# Reshaping a nanobody against a bacterial thioesterase

A tryptophan on a surface loop marks this site on a thioesterase from a Hydrogenedentes bacterium. Around it lie aromatic and acidic side chains from the target's helices, along with the strand that ends its chain. The binder was a nanobody that reached the site with all three CDR loops. Every structure and every shift in binding described here was computed, and none was measured.

Target sequence: MIQHDQEGKSMSDIDSIHEEWKRDGWFVWEGYDPFEHYVGPMFMKEVDGSFVSRMVVEQKHINGQGNLHGGMMMTFADYALFAIVHERLQEQGAVTVTCNTEFIAAAQEGQLLEAKGELVHETGRMLFVRGQIFCGDTILLNFSGVLRKVKRKIQ

Starting nanobody: QVQLQESGGGLVQAGGSLRLSCAASGTTFRYNIVGWYRQAPGKERELVAGITSYGRTNYADSVKGRFTISRDNAKNTVYLQMNSLKPEDTAVYYCAVIKRKSLGGLDAKLYWGQGTQVTVSS

A model of the two together, with the target as the first chain:
Amino acid sequence: MIQHDQEGKSMSDIDSIHEEWKRDGWFVWEGYDPFEHYVGPMFMKEVDGSFVSRMVVEQKHINGQGNLHGGMMMTFADYALFAIVHERLQEQGAVTVTCNTEFIAAAQEGQLLEAKGELVHETGRMLFVRGQIFCGDTILLNFSGVLRKVKRKIQ
Amino acid sequence: QVQLQESGGGLVQAGGSLRLSCAASGTTFRYNIVGWYRQAPGKERELVAGITSYGRTNYADSVKGRFTISRDNAKNTVYLQMNSLKPEDTAVYYCAVIKRKSLGGLDAKLYWGQGTQVTVSS
């Protein structure tokens, strides 16, 4: 059953889910990122040696037909590329060169999404990543991407 | 918000040892690079040792083999074990953390502790 966020789930309900995740070791990246703040929060946690990402589908993510906006799902996939390899980004930053996606199934307000994946290959300058976004056992999206390592600016 | 507090400094004779600690509040060390720096009077601040979130370390040539950096993520603390101390190691020692602004890490900010004095007498 799909519930409307405004009618069947309050911001305190979403806050409770997020607090539960935080207690279970899920975290939001601590920096300042206006886009991530606006569309987030997105969470990550190391599970069995790899980083998994999570988000709750909220009203702000919904397109005109009531489904999770494809652009937001692609945003979450891009986030997941970085989360999967985030420990490789200690000494250098990275930028997305490609983020390829295949939309498989729709998602609805109130659903809890996970992105899981792996680093497939690394060169001196590139990281090759792939994964999927799930709601429960349902695959919503395949993704793959290439990140290019770049020198970081330190202030 | 981010606060780093060093401890463990003091006066020690040449050849002695000290262990510095750096505890963080308002942030976690777990996913960040942490470093120890030092500044002697009249000199510029220099990197002494660094440690990544996955444990890879680097050291200034002047301290290799004598100093060891380590981390305890459960205590949100980073340590500098300083052995075989020399008068030339006399300085204020600072803990610093590099925090990436976004997960992709194109920009970062360096946060500093208040410093702890280490004085090595001959």

Residues are numbered sequentially along each chain, not by an antibody scheme. Each step changed the nanobody and was compared with the current lead, the best design up to that point.

## CDR3 between the tryptophan loop and the helices

Step 1, R100Y, was predicted to strengthen binding. The nanobody's CDR3 arginine had rested against target W29 and R152 and hydrogen-bonded to H86, but its positive charge sat close to that of R152. Tyrosine gave up the H86 bonds while keeping both packing partners and the backbone hydrogen bond to W29. Relief of charge repulsion is a plausible reason for the gain. This design became the current lead.

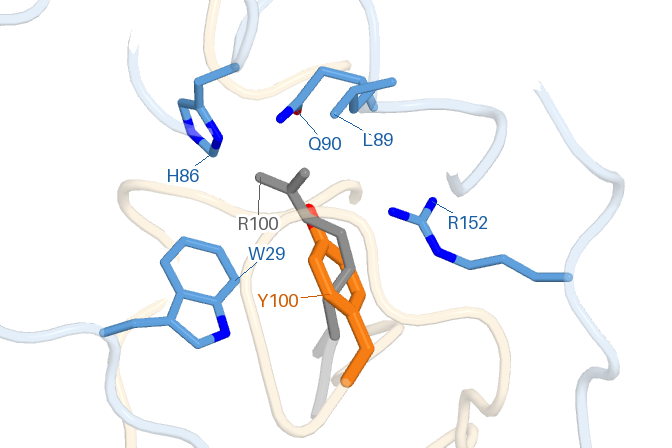
R100Y near target W29, H86 and R152, with the old side chain in gray, the new one in orange and target residues in blue. These views use one predicted model apiece and draw its polar contacts as dashes; some don't hold up in repeat predictions, and the text doesn't count them.

In step 2, K101E+G104R scored far below the current lead. In CDR3, K101 had lain against target Y32, and G104 had shared a backbone hydrogen bond with target A94. The variant could not be placed reliably on the target, so no new contacts were available to explain the drop.

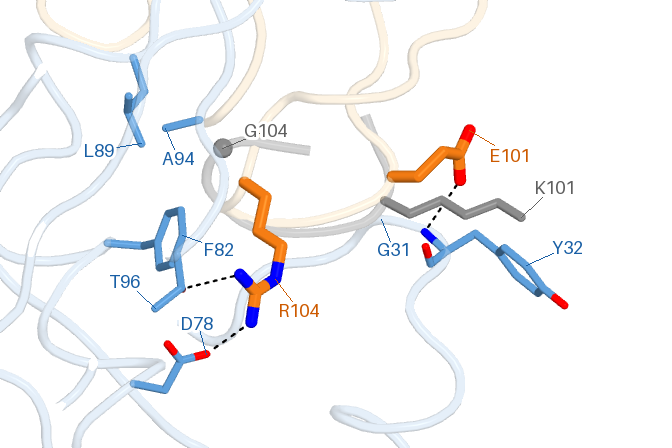
K101E+G104R with target G31, Y32, D78, F82 and A94.

G104R alone, in step 3, was predicted to weaken binding. The arginine kept the backbone bond to target A94, leaned on F82 and formed salt bridges with E36 and D78, an apparently good chemical match. Elsewhere, nanobody T28, I33 and L106 lost contacts with target E30, E91 and V150, respectively. Making room for the long side chain may have cost more than it returned in this setting.

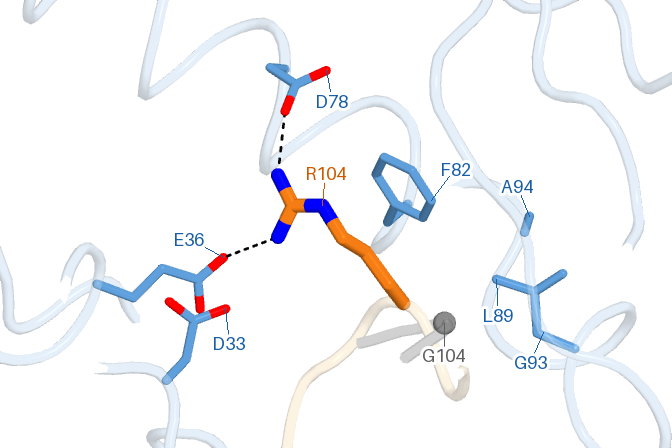
G104R among target E36, D78, F82 and A94.

Step 4 tried T52L+G104N, which was predicted to be severely damaging. T52 in CDR2 had rested against target Q90, and G104 had bonded to the backbone of A94. Both replacements were bulkier, but without a dependable model of the complex, neither could be singled out.

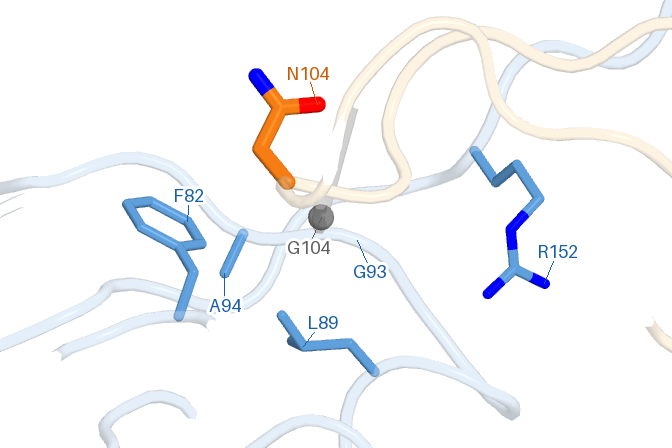
G104N near target F82, G93 and A94.

## The rim around target Q90 and Y32

I33L+Y54W+Y100L, step 5, scored below the current lead. In CDR1, I33 had touched target Q90 and E91, whereas leucine only grazed Q90. In CDR2, tryptophan kept the contacts of Y54 with target E87 and Q90 but lost F51 and H86. L100 preserved the tyrosine's contacts. The visible losses lay mainly at positions 33 and 54, though the changes were not tested separately.

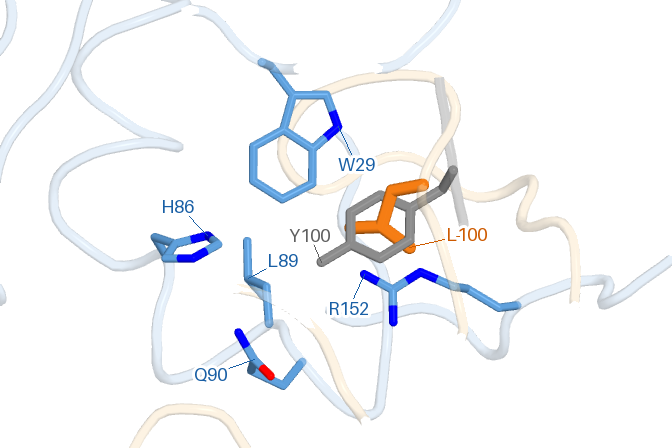
Y100L between target W29 and R152.

Step 6 made K101E by itself, and binding was predicted to weaken. Glutamate still lay against target Y32, added contact with G31 and accepted a hydrogen bond from the Y32 backbone. Nanobody T28, however, lost its backbone bond to target E30. The local contacts looked richer and do not readily explain the result.

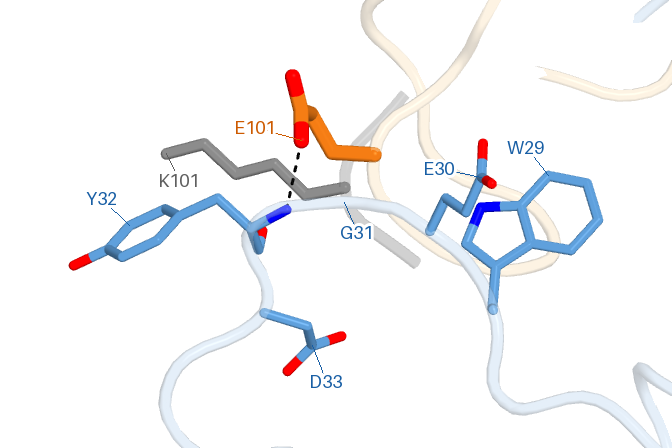
K101E beside target G31 and Y32.

In step 7, I33V+S53N scored far below the current lead. S53 in CDR2 had held target Q90 through both its backbone and its hydroxyl, while I33 lay against Q90 and E91. Even these modest changes left the binding position uncertain. The fit around Q90 may be tight, but the responsible change is unknown.

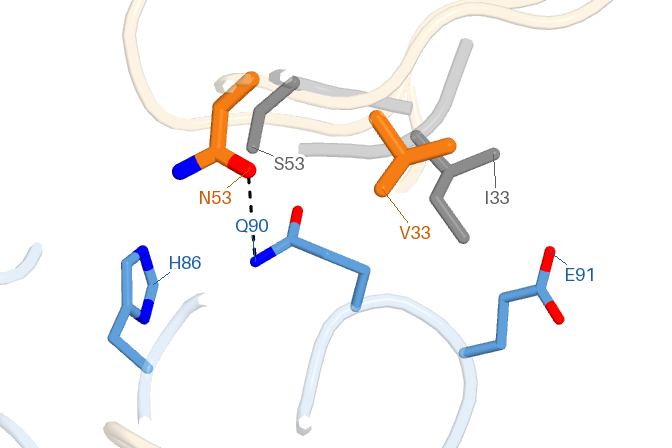
I33V+S53N around target H86, Q90 and E91.

Y31D+Y54P+A108V, step 8, was predicted to weaken binding sharply, and it yielded no trustworthy complex. It removed the CDR1 ring that met target F27 and W29, as well as the CDR2 ring that met F51, H86, E87 and Q90. It also enlarged a CDR3 alanine whose backbone paired with target K153 and Q155. Any of these could have contributed.

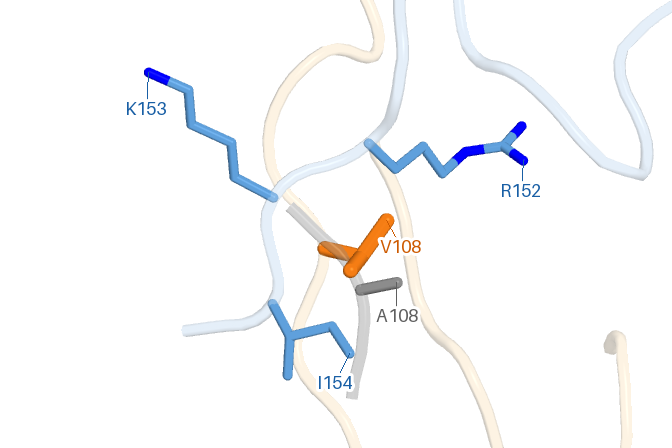
A108V alongside target R152, K153 and I154.

## The aromatic patch and its acidic neighbors

Step 9, Y100M+K101E+G104R, was predicted to be advantageous, and all three changes entered the current lead. M100 stayed against target W29 and R152, although the backbone bond to W29 disappeared. E101 hydrogen-bonded to the backbone at target G31 and Y32. R104 formed a salt bridge with target D78, touched F82 and kept the A94 backbone bond.

This variant differed from the much poorer one in step 2 only by Y100M, so methionine made the difference in that background. Its flexibility may have let the loop accommodate the other two changes, each of which had been unfavorable alone.

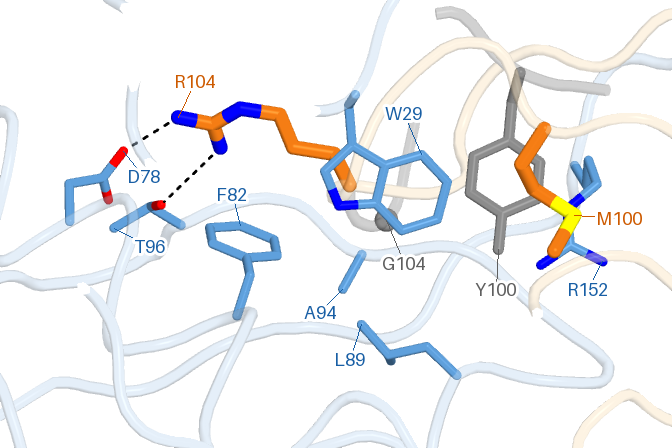
Y100M and G104R with target W29, D78, F82 and R152.

Y31V, step 10, scored below the current lead. The CDR1 tyrosine now spanned target F27, W29, M44, F51 and H86, while valine reached only F27 and W29. Nanobody Y54 also lost a hydrogen bond to target H86, and E101 lost some of its hold on G31 and Y32. A short, branched side chain probably could not cover this broad, largely aromatic surface.

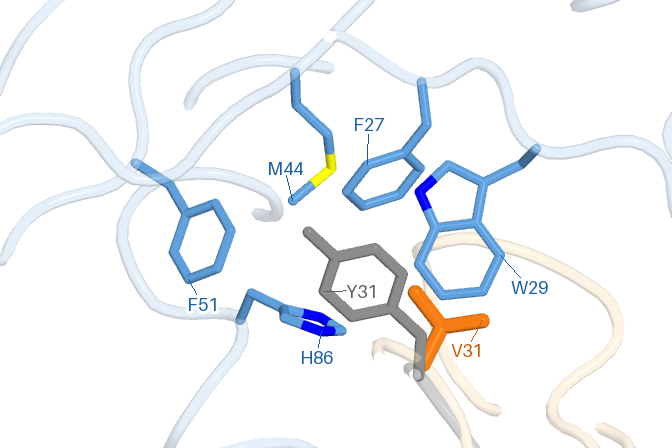
Y31V facing target F27, W29, M44, F51 and H86.

Step 11 combined Y31I+G105N+A108H and was predicted to be highly damaging. Like valine, I31 reached only target F27 and W29. In CDR3, N105 added a hydrogen bond to the target Y32 backbone, and H108 added one to R152 while touching I154. Meanwhile, nanobody M100 lost target R152, and R104 and L106 lost A94. The new polar contacts did not compensate, and the blame cannot be divided among the changes.

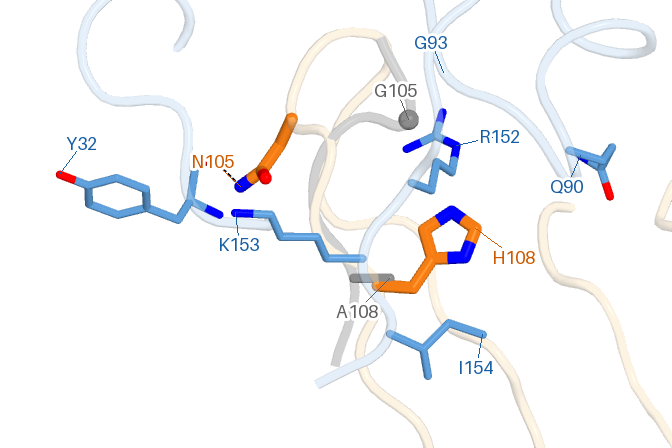
G105N and A108H near target Y32, R152, K153 and I154.

## The target's terminal strand and the CDR3 tip

V34A+K109Y, step 12, scored above the current lead and replaced it. Position 34 in CDR1 had no lasting target contact with either side chain. In CDR3, lysine had only brushed target Q155, whereas tyrosine offered it a flat ring to rest against. Nanobody R30 and R104 gained salt bridges with target E46 and E36, respectively, and T28 met target F27. Some CDR3 contacts with target A94, V95 and R152 were lost. This step alone could not separate the two changes.

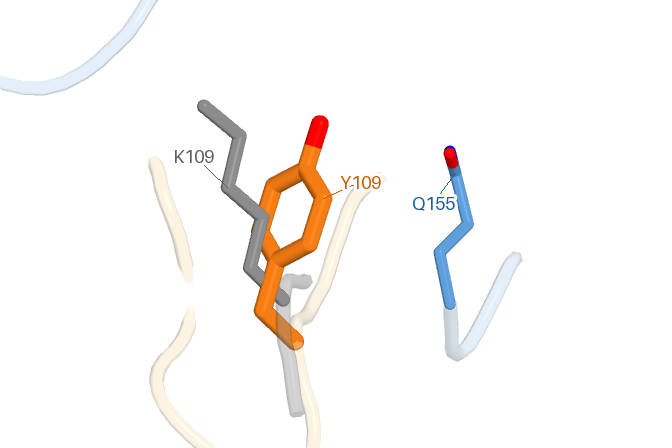
K109Y next to target Q155.

For step 13, I98R+L103P+Y109I, the prediction was much weaker binding, with no credible placement on the target. All three lay in CDR3, where I98 had skimmed target I154 and Y109 had met Q155. L103 had nestled among target W29, M44, Y79, F82, A83 and H86. Proline would shorten that reach and constrain the backbone, which makes it a plausible but unproven cause.

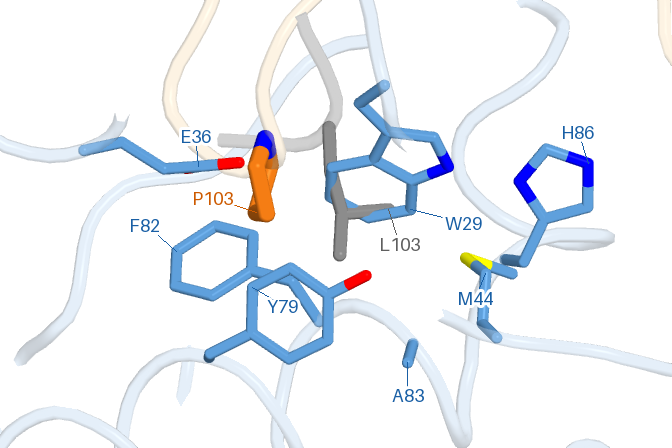
L103P amid target W29, M44, Y79, F82, A83 and H86.

L110K, step 14, was predicted to be tolerated, scoring about level with the current lead, and was not kept. Leucine and lysine made the same backbone hydrogen bond with target Q155. A main-chain contact would be expected to depend little on the side chain.

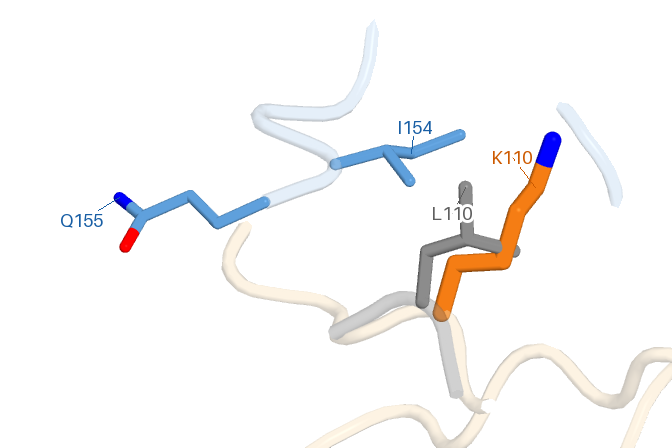
L110K beside target I154 and Q155.

Step 15, the reversion Y109K, was predicted to weaken binding. Lysine again made only glancing contact with target Q155. Nanobody R104 shifted too, giving up target E36 and Y79 for hydrogen bonds with A94 and T96. Because A34 remained in place, this comparison showed that tyrosine itself helped in the model, perhaps through both its own packing and the seating of CDR3.

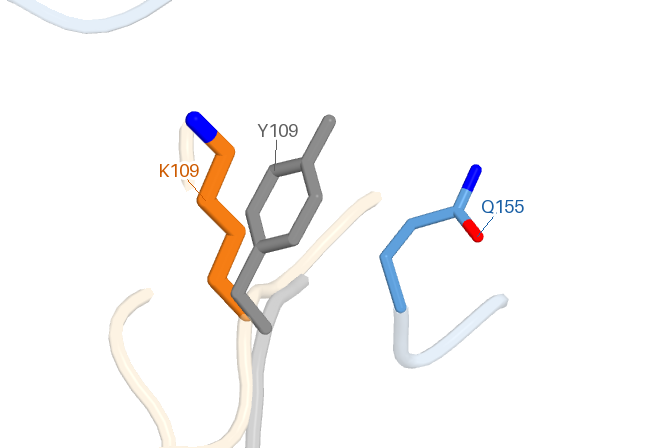
Y109K at target Q155.

S53F+Y109E, step 16, scored far below the current lead. F53 kept the backbone bond to target Q90 but had no hydroxyl for the side-chain bond, and E109 scarcely reached target Q155. The nanobody's R30 salt bridge with target E46 and its Y31 contact with M44 also vanished. Both changes removed a local interaction, and the few hydrogen bonds gained elsewhere did not offset the losses.

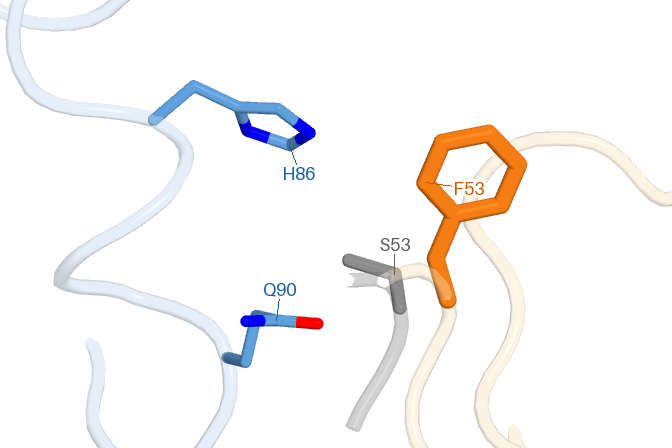
S53F near target H86 and Q90.

In step 17, E101D+L103Y was predicted to be damaging. The shorter D101 kept the backbone pairing with target G31 but lost the hydrogen bond to Y32. Y103 retained target W29, Y79 and F82 and reached E36, but left M44, A83 and H86. Neighboring R104 traded its salt bridge with target E36 for one with D33. The pocket may suit leucine better than a long, polar-tipped ring, although D101 could share the responsibility.

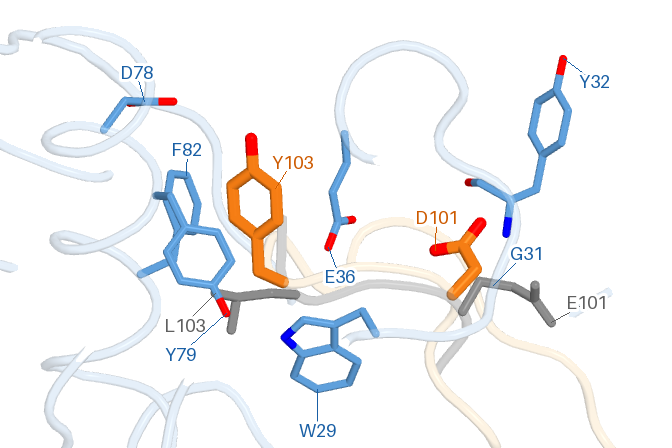
E101D+L103Y with target W29, G31, Y32, E36, Y79 and F82.

Step 18, L103F+R104L, was predicted to weaken binding greatly. It put a larger, rigid ring into the leucine's pocket and removed the arginine that paired with target E36 and D78 and lay against Y79 and F82. No reliable complex emerged, so crowding and lost charge pairing both remained possible explanations.

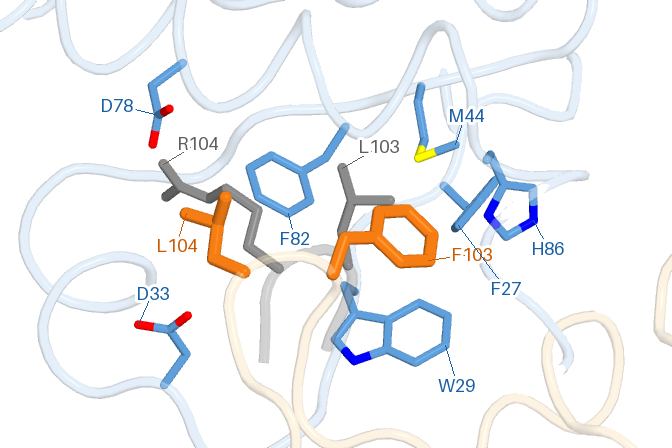
L103F+R104L near target W29, M44, D78, F82 and H86.

## What the site asks of a binder

The best design overall came from step 12 and differed from the start by V34A+R100M+K101E+G104R+K109Y. It scored far above the starting nanobody, and its interface was modelled with confidence.

Final nanobody: QVQLQESGGGLVQAGGSLRLSCAASGTTFRYNIAGWYRQAPGKERELVAGITSYGRTNYADSVKGRFTISRDNAKNTVYLQMNSLKPEDTAVYYCAVIKMESLRGLDAYLYWGQGTQVTVSS

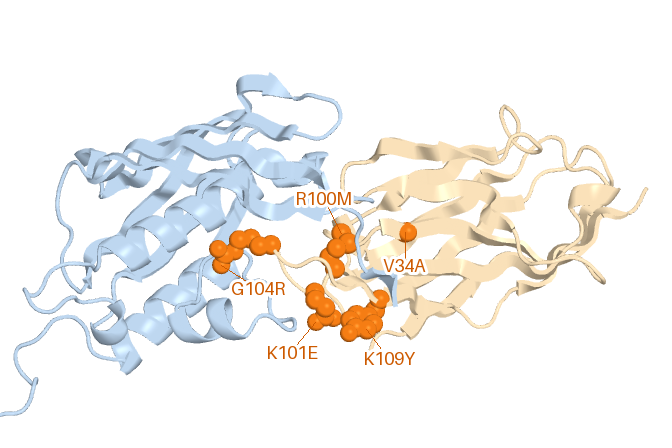
The whole final complex, with the target in pale blue, the nanobody in pale orange and side chains that differ from the start as orange spheres.

The predictions favored a hydrophobic core, with nanobody L103 in the pocket lined by target W29, M44, Y79 and F82, and Y31 spread across the adjoining aromatic patch. They also favored tyrosine at 109 against target Q155. In CDR2, the best design kept Y54 against target F51 and H86, and the small hydroxyl of S53 on Q90. Nanobody positions 106, 108 and 110 held the target's terminal strand largely through backbone bonds, and 110 accepted either leucine or lysine.

Charge preferences depended on context. The predictions favored an uncharged residue at nanobody position 100, beside target R152. Arginine at 104, facing target E36 and D78, and glutamate at 101, facing the G31 and Y32 backbone, were favored only as a set with M100.

The predictions argued against small aliphatic residues at nanobody position 31 and against lysine at 109. Less directly, since those changes came in combinations, they discouraged proline or aromatic rings at 103 and changes to I33, T52, S53 and Y54 around target Q90.